Designing a minibinder against NinB

The target is the bacterial NinB protein.

Target sequence: MAEKRRFVIRSREIAERAAEFVRGLPIRERPLEVVVRPHKSKRSLEQNAYYWQLIGEIADFMGDDKRSVSLEMKARFLEPVKIVRLSDGSQAAIYPSTADMTVKELAAFCEMIEAFAIRELGFVRMVA

Starting binder sequence: QSPEELAREIRDNEQKEVLRLFAKDAIDNPREFGLNLEDVESLQVILDMIEENPFDDVMAYLKETNPSLAELYEARKEEFYRQIR

This is the structural model for those sequences.
Amino acid sequence: MAEKRRFVIRSREIAERAAEFVRGLPIRERPLEVVVRPHKSKRSLEQNAYYWQLIGEIADFMGDDKRSVSLEMKARFLEPVKIVRLSDGSQAAIYPSTADMTVKELAAFCEMIEAFAIRELGFVRMVA
Amino acid sequence: QSPEELAREIRDNEQKEVLRLFAKDAIDNPREFGLNLEDVESLQVILDMIEENPFDDVMAYLKETNPSLAELYEARKEEFYRQIR
């Protein structure tokens, strides 16, 4: 039974332990895979789900596509992470992916979106 | 969870990773991929959708809304599969 081994690299000490573990892996006919990717905590996943729920509610209220609403909110409230040049000489702004934002950043973004929707769009949230 | 369901989940995750690699590379190098503004916007939406949706749903959306970009992905995807093996 294969178990996944996870190291959350919060320090050099843990990084060194992960490297030592990988160094000691057996070479087998069925090769092992080593995956390194940004850590996503349970809180981060919960906040991202909330973001899409909020965007979906606003989109339904407006009768619009939620993905278009999401991009519009990014353009309204976020700073571009970079500007890229296109073949025709024009520029495109690249905004942060919600998956790459910290929990705190995404929560603040959600607050700005909700406040805007209430005040400018007349959006009404469900009462808890 | 059946072995078949697990295999489909693993395949789904692999397909998403390949699309994510393509999208990030294309956004970083839009002139090299011949992208216009609509393409760059589509890729930003795709990067968000990958995290919440099955691959087939993300690709269906892309094929419907930006079919030429979907074709570009299909033409270039093997390059990115080689990166993750």

Every structure and every change in binding described here is a computed prediction, unconfirmed by measurement.

The starting binder is our first parent. Its I27 rests on target I94, while its D48 lies against target W52, forms a salt bridge with K74, and hydrogen-bonds to S97 and the T98 backbone. True or false: the swaps I27->L and D48->E change binding very little?

Result: True, by prediction, and the parent stays. The leucine still meets target I94, and the glutamate keeps the salt bridge and hydrogen bonds, though it leaves target W52. Preserving each side chain's character seems to suffice here.

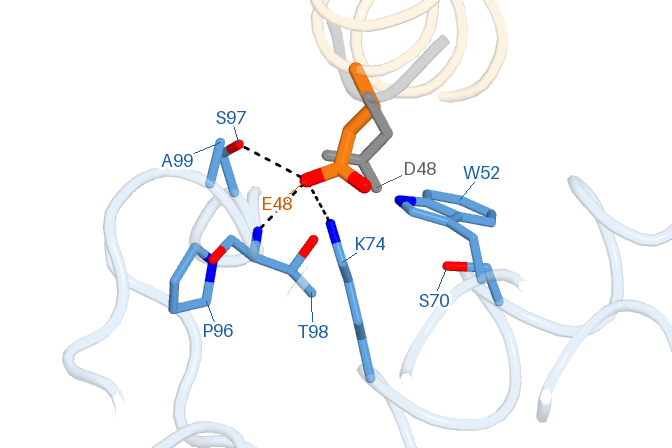
D48->E, with the old side chain gray, the new one orange, and target residues including K74, S97 and T98 blue. These views use one predicted model apiece and draw its polar contacts as dashes; the description keeps to bonds found in a majority of the models.

Binder Q44 hydrogen-bonds to the target backbone at A93 and Y95 and, like binder I27, touches target I94. Might I27->Y with Q44->N make a weaker binder?

Result: Yes, predicted binding is far weaker. The tyrosine keeps target I94 and adds a backbone-mediated hydrogen bond with K82. The asparagine touches target L71 and holds Y95, but loses A93 and I94. It may be too short to span this stretch, although the bulky tyrosine could also contribute.

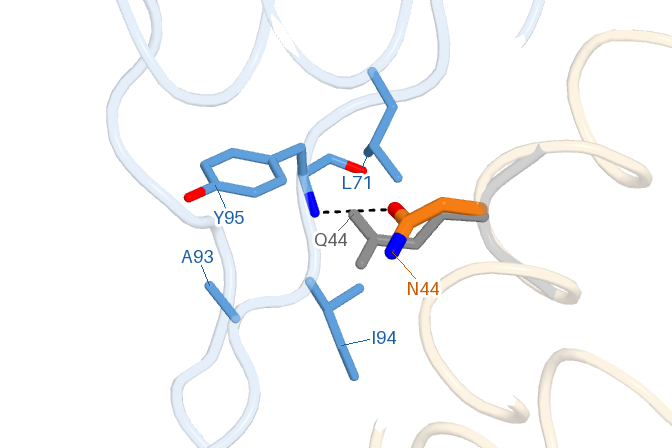
Q44->N beside target L71, A93, I94 and Y95.

Binder N36 grazes target L86, and binder E41 leans on target L71. Briefly: what do N36->D and E41->N do to binding?

Result: Little effect is predicted, and the parent stays. Both contacts persist, suggesting that neither depends much on charge.

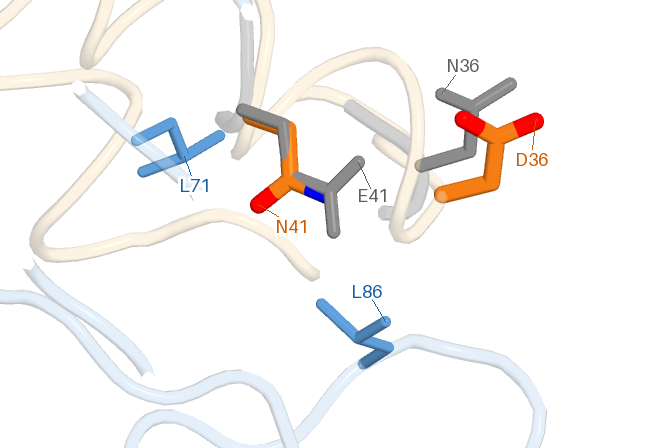
E41->N and N36->D with target L71 and L86.

Binder S42 has no lasting contact with the target, while binder E51 forms a salt bridge with target K40 and touches A99. Is binding lost with S42->E and E51->Y?

Result: No, predicted binding improves, and this candidate becomes the parent. The tyrosine lies against target K40 and A99, while the new glutamate finds no steady partner. Among other shifts, binder K24 gains a salt bridge with target D100, and binder M49 leaves target R67. The ring's broad surface may repay the lost charge pair, but neither swap is tested alone.

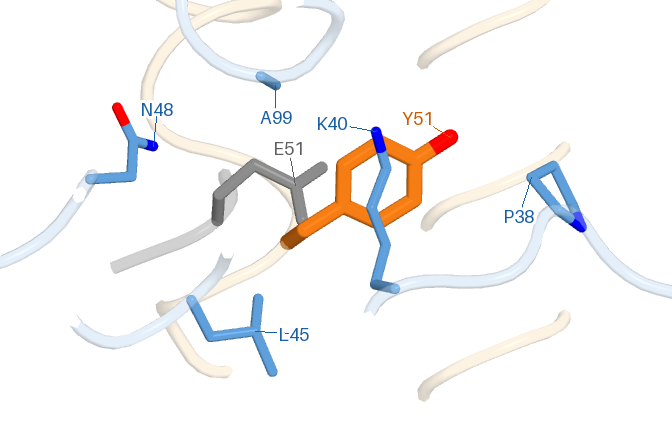
E51->Y near target K40, L45 and A99.

Binder M49 now rests on target W52, and binder Y51 on target K40 and A99. Could M49->D with Y51->V give a tighter hold?

Result: No, the modelled hold is looser. The aspartate forms a salt bridge with target R67, but the valine only brushes target N48 and A99, and binder positions 45 and 49 both leave target W52. The new charge pair apparently cannot make up for the lost packing.

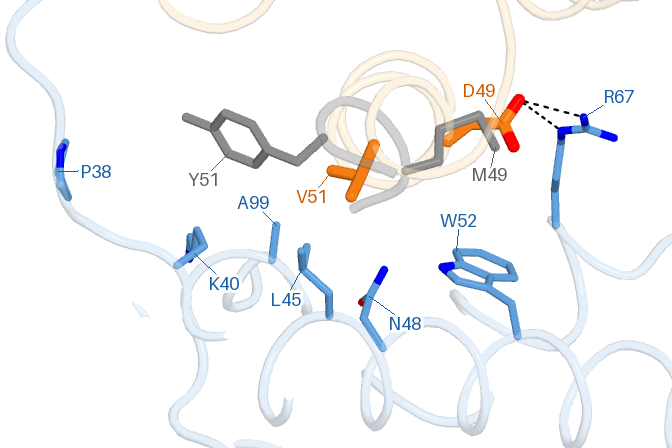
Y51->V and M49->D among target K40, W52, R67 and A99.

In the binder's third helix, Y61 skims target R67, and binder E64 has no steady target partner. What is your view: do Y61->D and E64->K make the binder stick better?

Result: Yes, predicted binding improves, and both swaps pass into the new parent. Neither new residue makes steady contact with the target. Binder E52 gains contact with target A49 and loses a hydrogen bond to W52, but these changes do not clearly explain the gain.

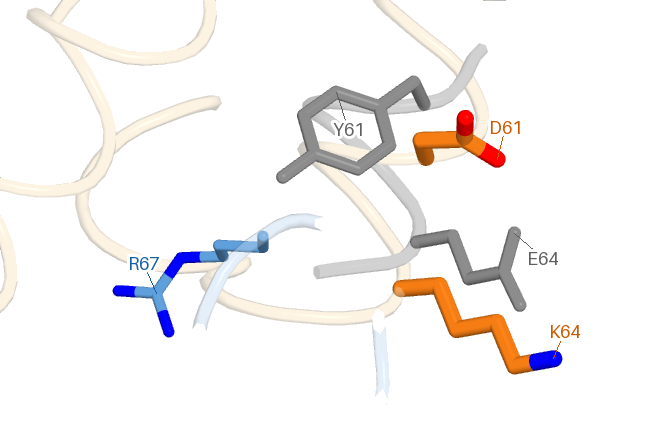
Y61->D and E64->K with target R67.

Binder P30, in a loop, sits against target V84 and L86, and binder L37, in the second helix, against target A92. True or false: P30->S with L37->F leaves binding much as it is?

Result: True, as computed, so the parent stays. The phenylalanine reaches target L86 as well as A92, while the serine hardly meets target V84, R85 and L86. A gain and a loss in packing may cancel.

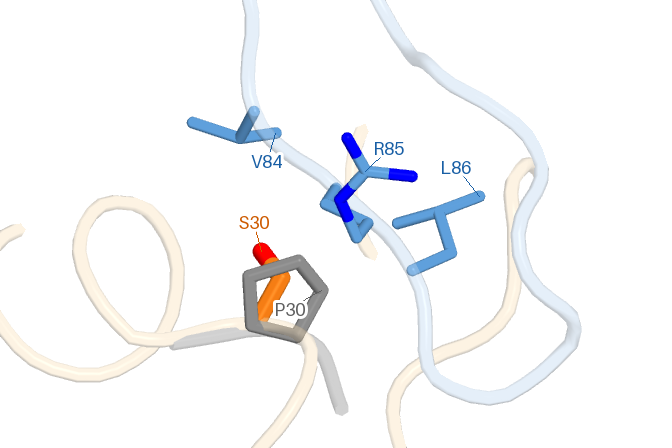
P30->S beside target V84, R85 and L86.

Binder P30 covers target V84 and L86, while binder D48 engages target N48, W52, K74, S97 and T98. Would you expect P30->I with D48->L to weaken the binder?

Result: Yes, it is predicted to be far weaker. The candidate cannot be placed reliably on the target, so its contacts are unknown. Leucine can form neither the aspartate's salt bridge nor its side-chain hydrogen bonds, a likely cause, though losing the loop proline may matter too.

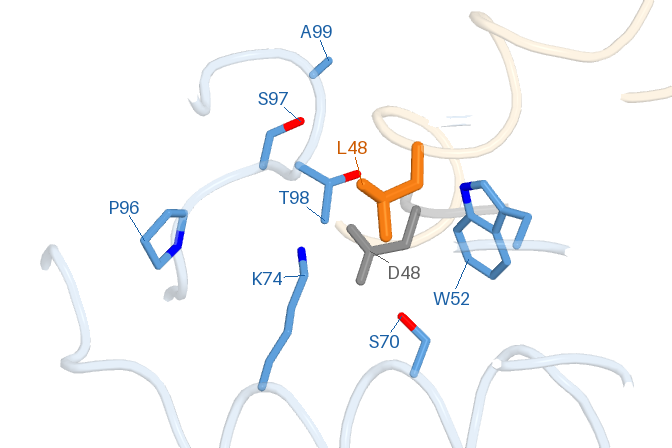
D48->L with target W52, K74, S97 and T98.

Binder Q44 bonds to the target backbone at A93 and Y95, one helical turn from binder D48 and its salt bridge to target K74. What becomes of binding with Q44->L and D48->L?

Result: Impaired, and severely so in the prediction. No trustworthy bound arrangement emerges. Leucine suits a helix, but here it probably leaves the target's polar groups without partners.

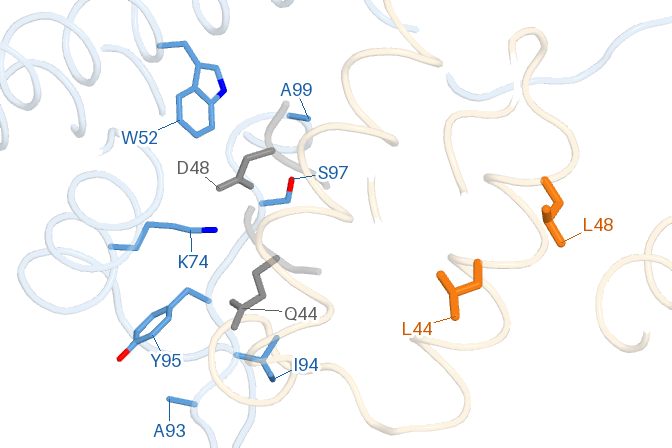
D48->L and Q44->L laid onto the parent's pose, with target K74, A93, Y95 and S97.

Binder I27 still touches target I94, and binder D48 still bonds to target K74, S97 and T98. Is binding lost with I27->V and D48->E?

Result: Yes, predicted binding declines sharply. The valine keeps target I94, and the glutamate keeps target K74 but trades the S97 hydrogen bond for another to T98. Binder K24 loses its salt bridge to target D100, and binder L47 its hydrogen bond with target S97. Glutamate is tolerated alongside I27->L in the starting binder, so its length alone is no explanation; the smaller valine or the changed parent may matter.

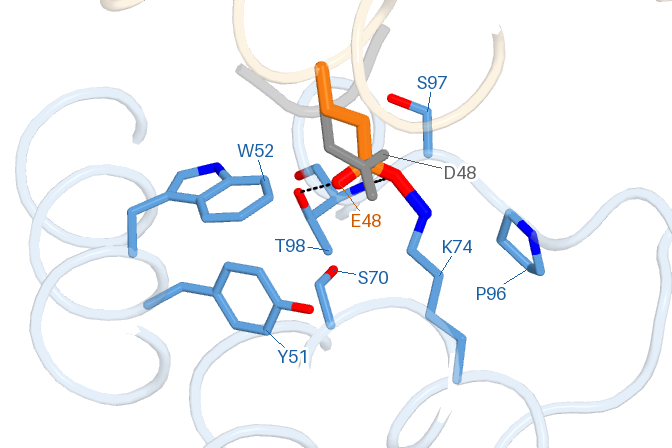
D48->E among target W52, K74, S97 and T98.

Binder E41 lies on target L71, and binder D48 pairs its charge with target K74. Could E41->D with D48->N tighten the hold?

Result: No, the computed hold is far looser, with no dependable placement on the target. Asparagine has nearly the shape of aspartate without the charge, so the missing salt bridge is a plausible cause, though the swap is not isolated.

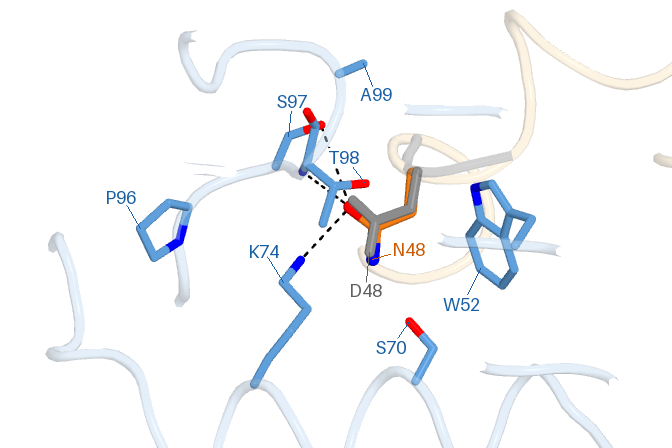
D48->N near target W52, K74, S97 and T98.

Binder R31 rests on target R85 and L86, bringing two positive charges close, and binder E41 touches target L71. Would you say R31->Y with E41->D helps the binder stick?

Result: No, predicted binding worsens. The tyrosine contacts target R85, L86 and S87, with a hydrogen bond between its backbone and that of R85, and the aspartate keeps target L71. However, binder L37, Q44 and L47 lose their links to target A92, A93 and S97, respectively. The loop may gain its contacts at the second helix's expense.

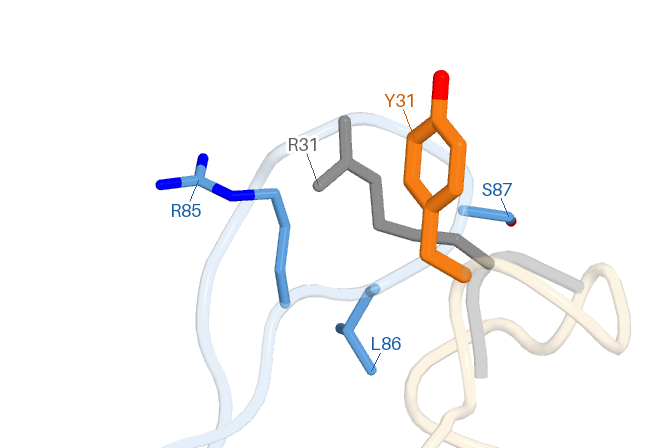
R31->Y beside target R85, L86 and S87.

At opposite ends of the second helix, binder L37 meets target A92, and binder E52 meets target N48 and A49. True or false: L37->Y with E52->N makes little difference?

Result: False; predicted binding improves, and this candidate becomes the parent. The tyrosine spans target L86 and A92, and the asparagine hydrogen-bonds to target N48 and the L45 backbone. Phenylalanine at binder position 37 reaches the same pair in a candidate with no net gain, which hints that the asparagine matters, but the credit cannot be divided.

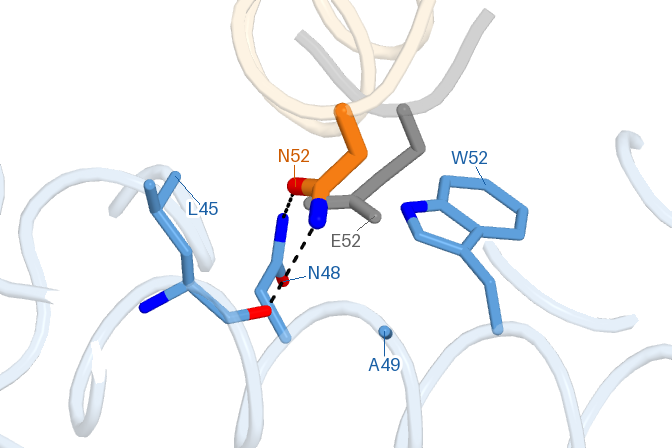
E52->N with target L45, N48, A49 and W52.

Binder P30 remains against target V84 and L86, and binder D48 among target W52, K74, S97 and T98. Can you tell whether P30->W with D48->E makes a weaker binder?

Result: Yes, a far weaker one by prediction, with a placement too uncertain to read contacts from. Tryptophan may crowd or reshape the loop, and the longer acid may fit this parent poorly.

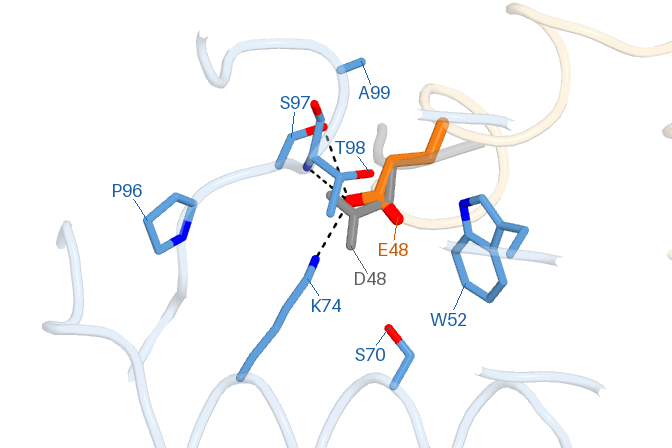
D48->E beside target W52, K74, S97 and T98.

Binder Y37 covers target L86 and A92, and binder N52 hydrogen-bonds to target L45 and N48. In short, how does binding fare with Y37->W and N52->T?

Result: It is predicted to suffer greatly. The tryptophan keeps both neighbours, but the threonine merely touches target N48, making neither hydrogen bond. Binder V45 also leaves target W52. Threonine's short, branched side chain probably cannot stand in for the amide, though the larger ring may share the blame.

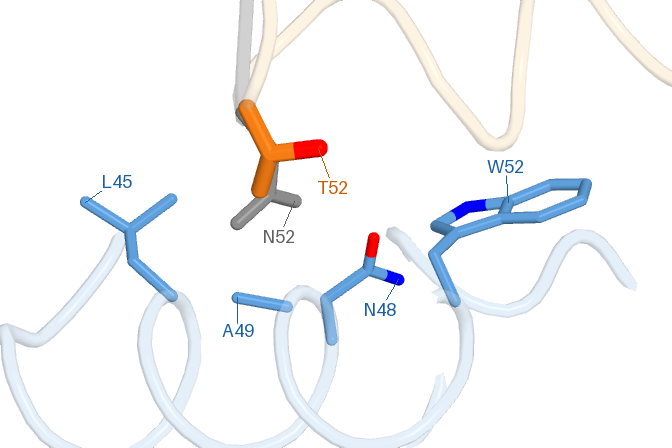
N52->T near target L45, N48, A49 and W52.

Start again from binder Y37 on target L86 and A92, and binder N52 bonded to target L45 and N48. Is binding lost with Y37->L and N52->S?

Result: Yes, modelled binding declines. The leucine retains only target A92, and the serine bonds to target N48 but misses the L45 backbone. Shorter reach at either position could account for this.

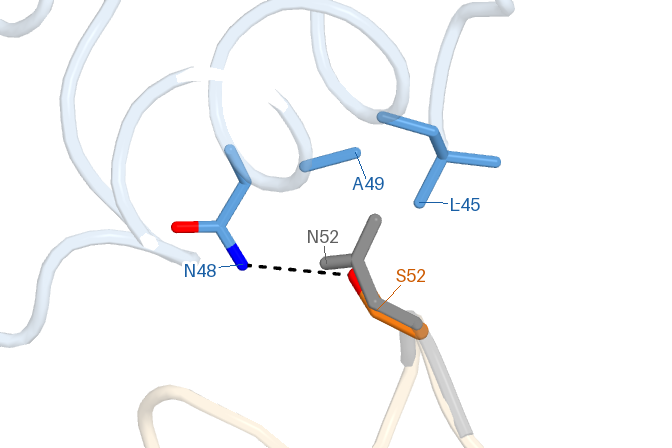
N52->S with target L45, N48 and A49.

Binder D28, in the first helix, forms a salt bridge with target K82, and binder E41 touches target L71. Could D28->N with E41->D give a firmer grip?

Result: No, the predicted grip is similar, and the parent stays. The asparagine makes a backbone-mediated hydrogen bond with target K82, and the aspartate keeps target L71. This salt bridge appears replaceable.

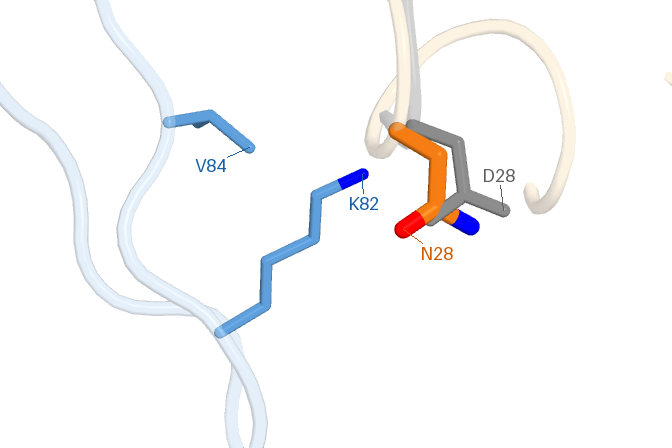
D28->N beside target K82 and V84.

The best design overall carries S42->E, E51->Y, Y61->D, E64->K, L37->Y and E52->N. It is predicted to bind far better than the starting binder, and its interface is modelled with confidence.

Final binder sequence: QSPEELAREIRDNEQKEVLRLFAKDAIDNPREFGLNYEDVEELQVILDMIYNNPFDDVMADLKKTNPSLAELYEARKEEFYRQIR

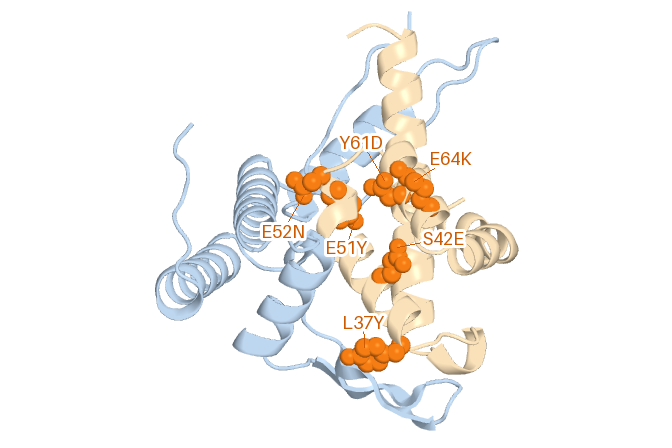
The final complex, with the target pale blue, the binder pale orange, and side chains that differ from the start as orange spheres.

So what does NinB want from a binder? The predictions favor a second helix with polar side chains of the proper reach: aspartate at binder position 48 for target K74, S97 and T98, glutamine at 44 for the target backbone at A93 and Y95, and asparagine at 52 for target L45 and N48. Around these they favor packing, with binder I27 on target I94, binder P30 on target V84 and L86, binder Y37 on target L86 and A92, binder V45 and M49 on target W52, and binder Y51 on target K40. Binder positions 28, 36 and 41 seem to accept similar polar residues, while binder D61 and K64 are favored as a pair for reasons the contacts leave open.

Because the swaps come in pairs, each preference is an inference. Above all, the predictions argue against removing the charge at binder position 48, and even lengthening that acid is risky. They also disfavor candidates that shorten binder Q44 or N52, put bulky side chains at position 30, or trade the packing at positions 49 and 51 for a new salt bridge.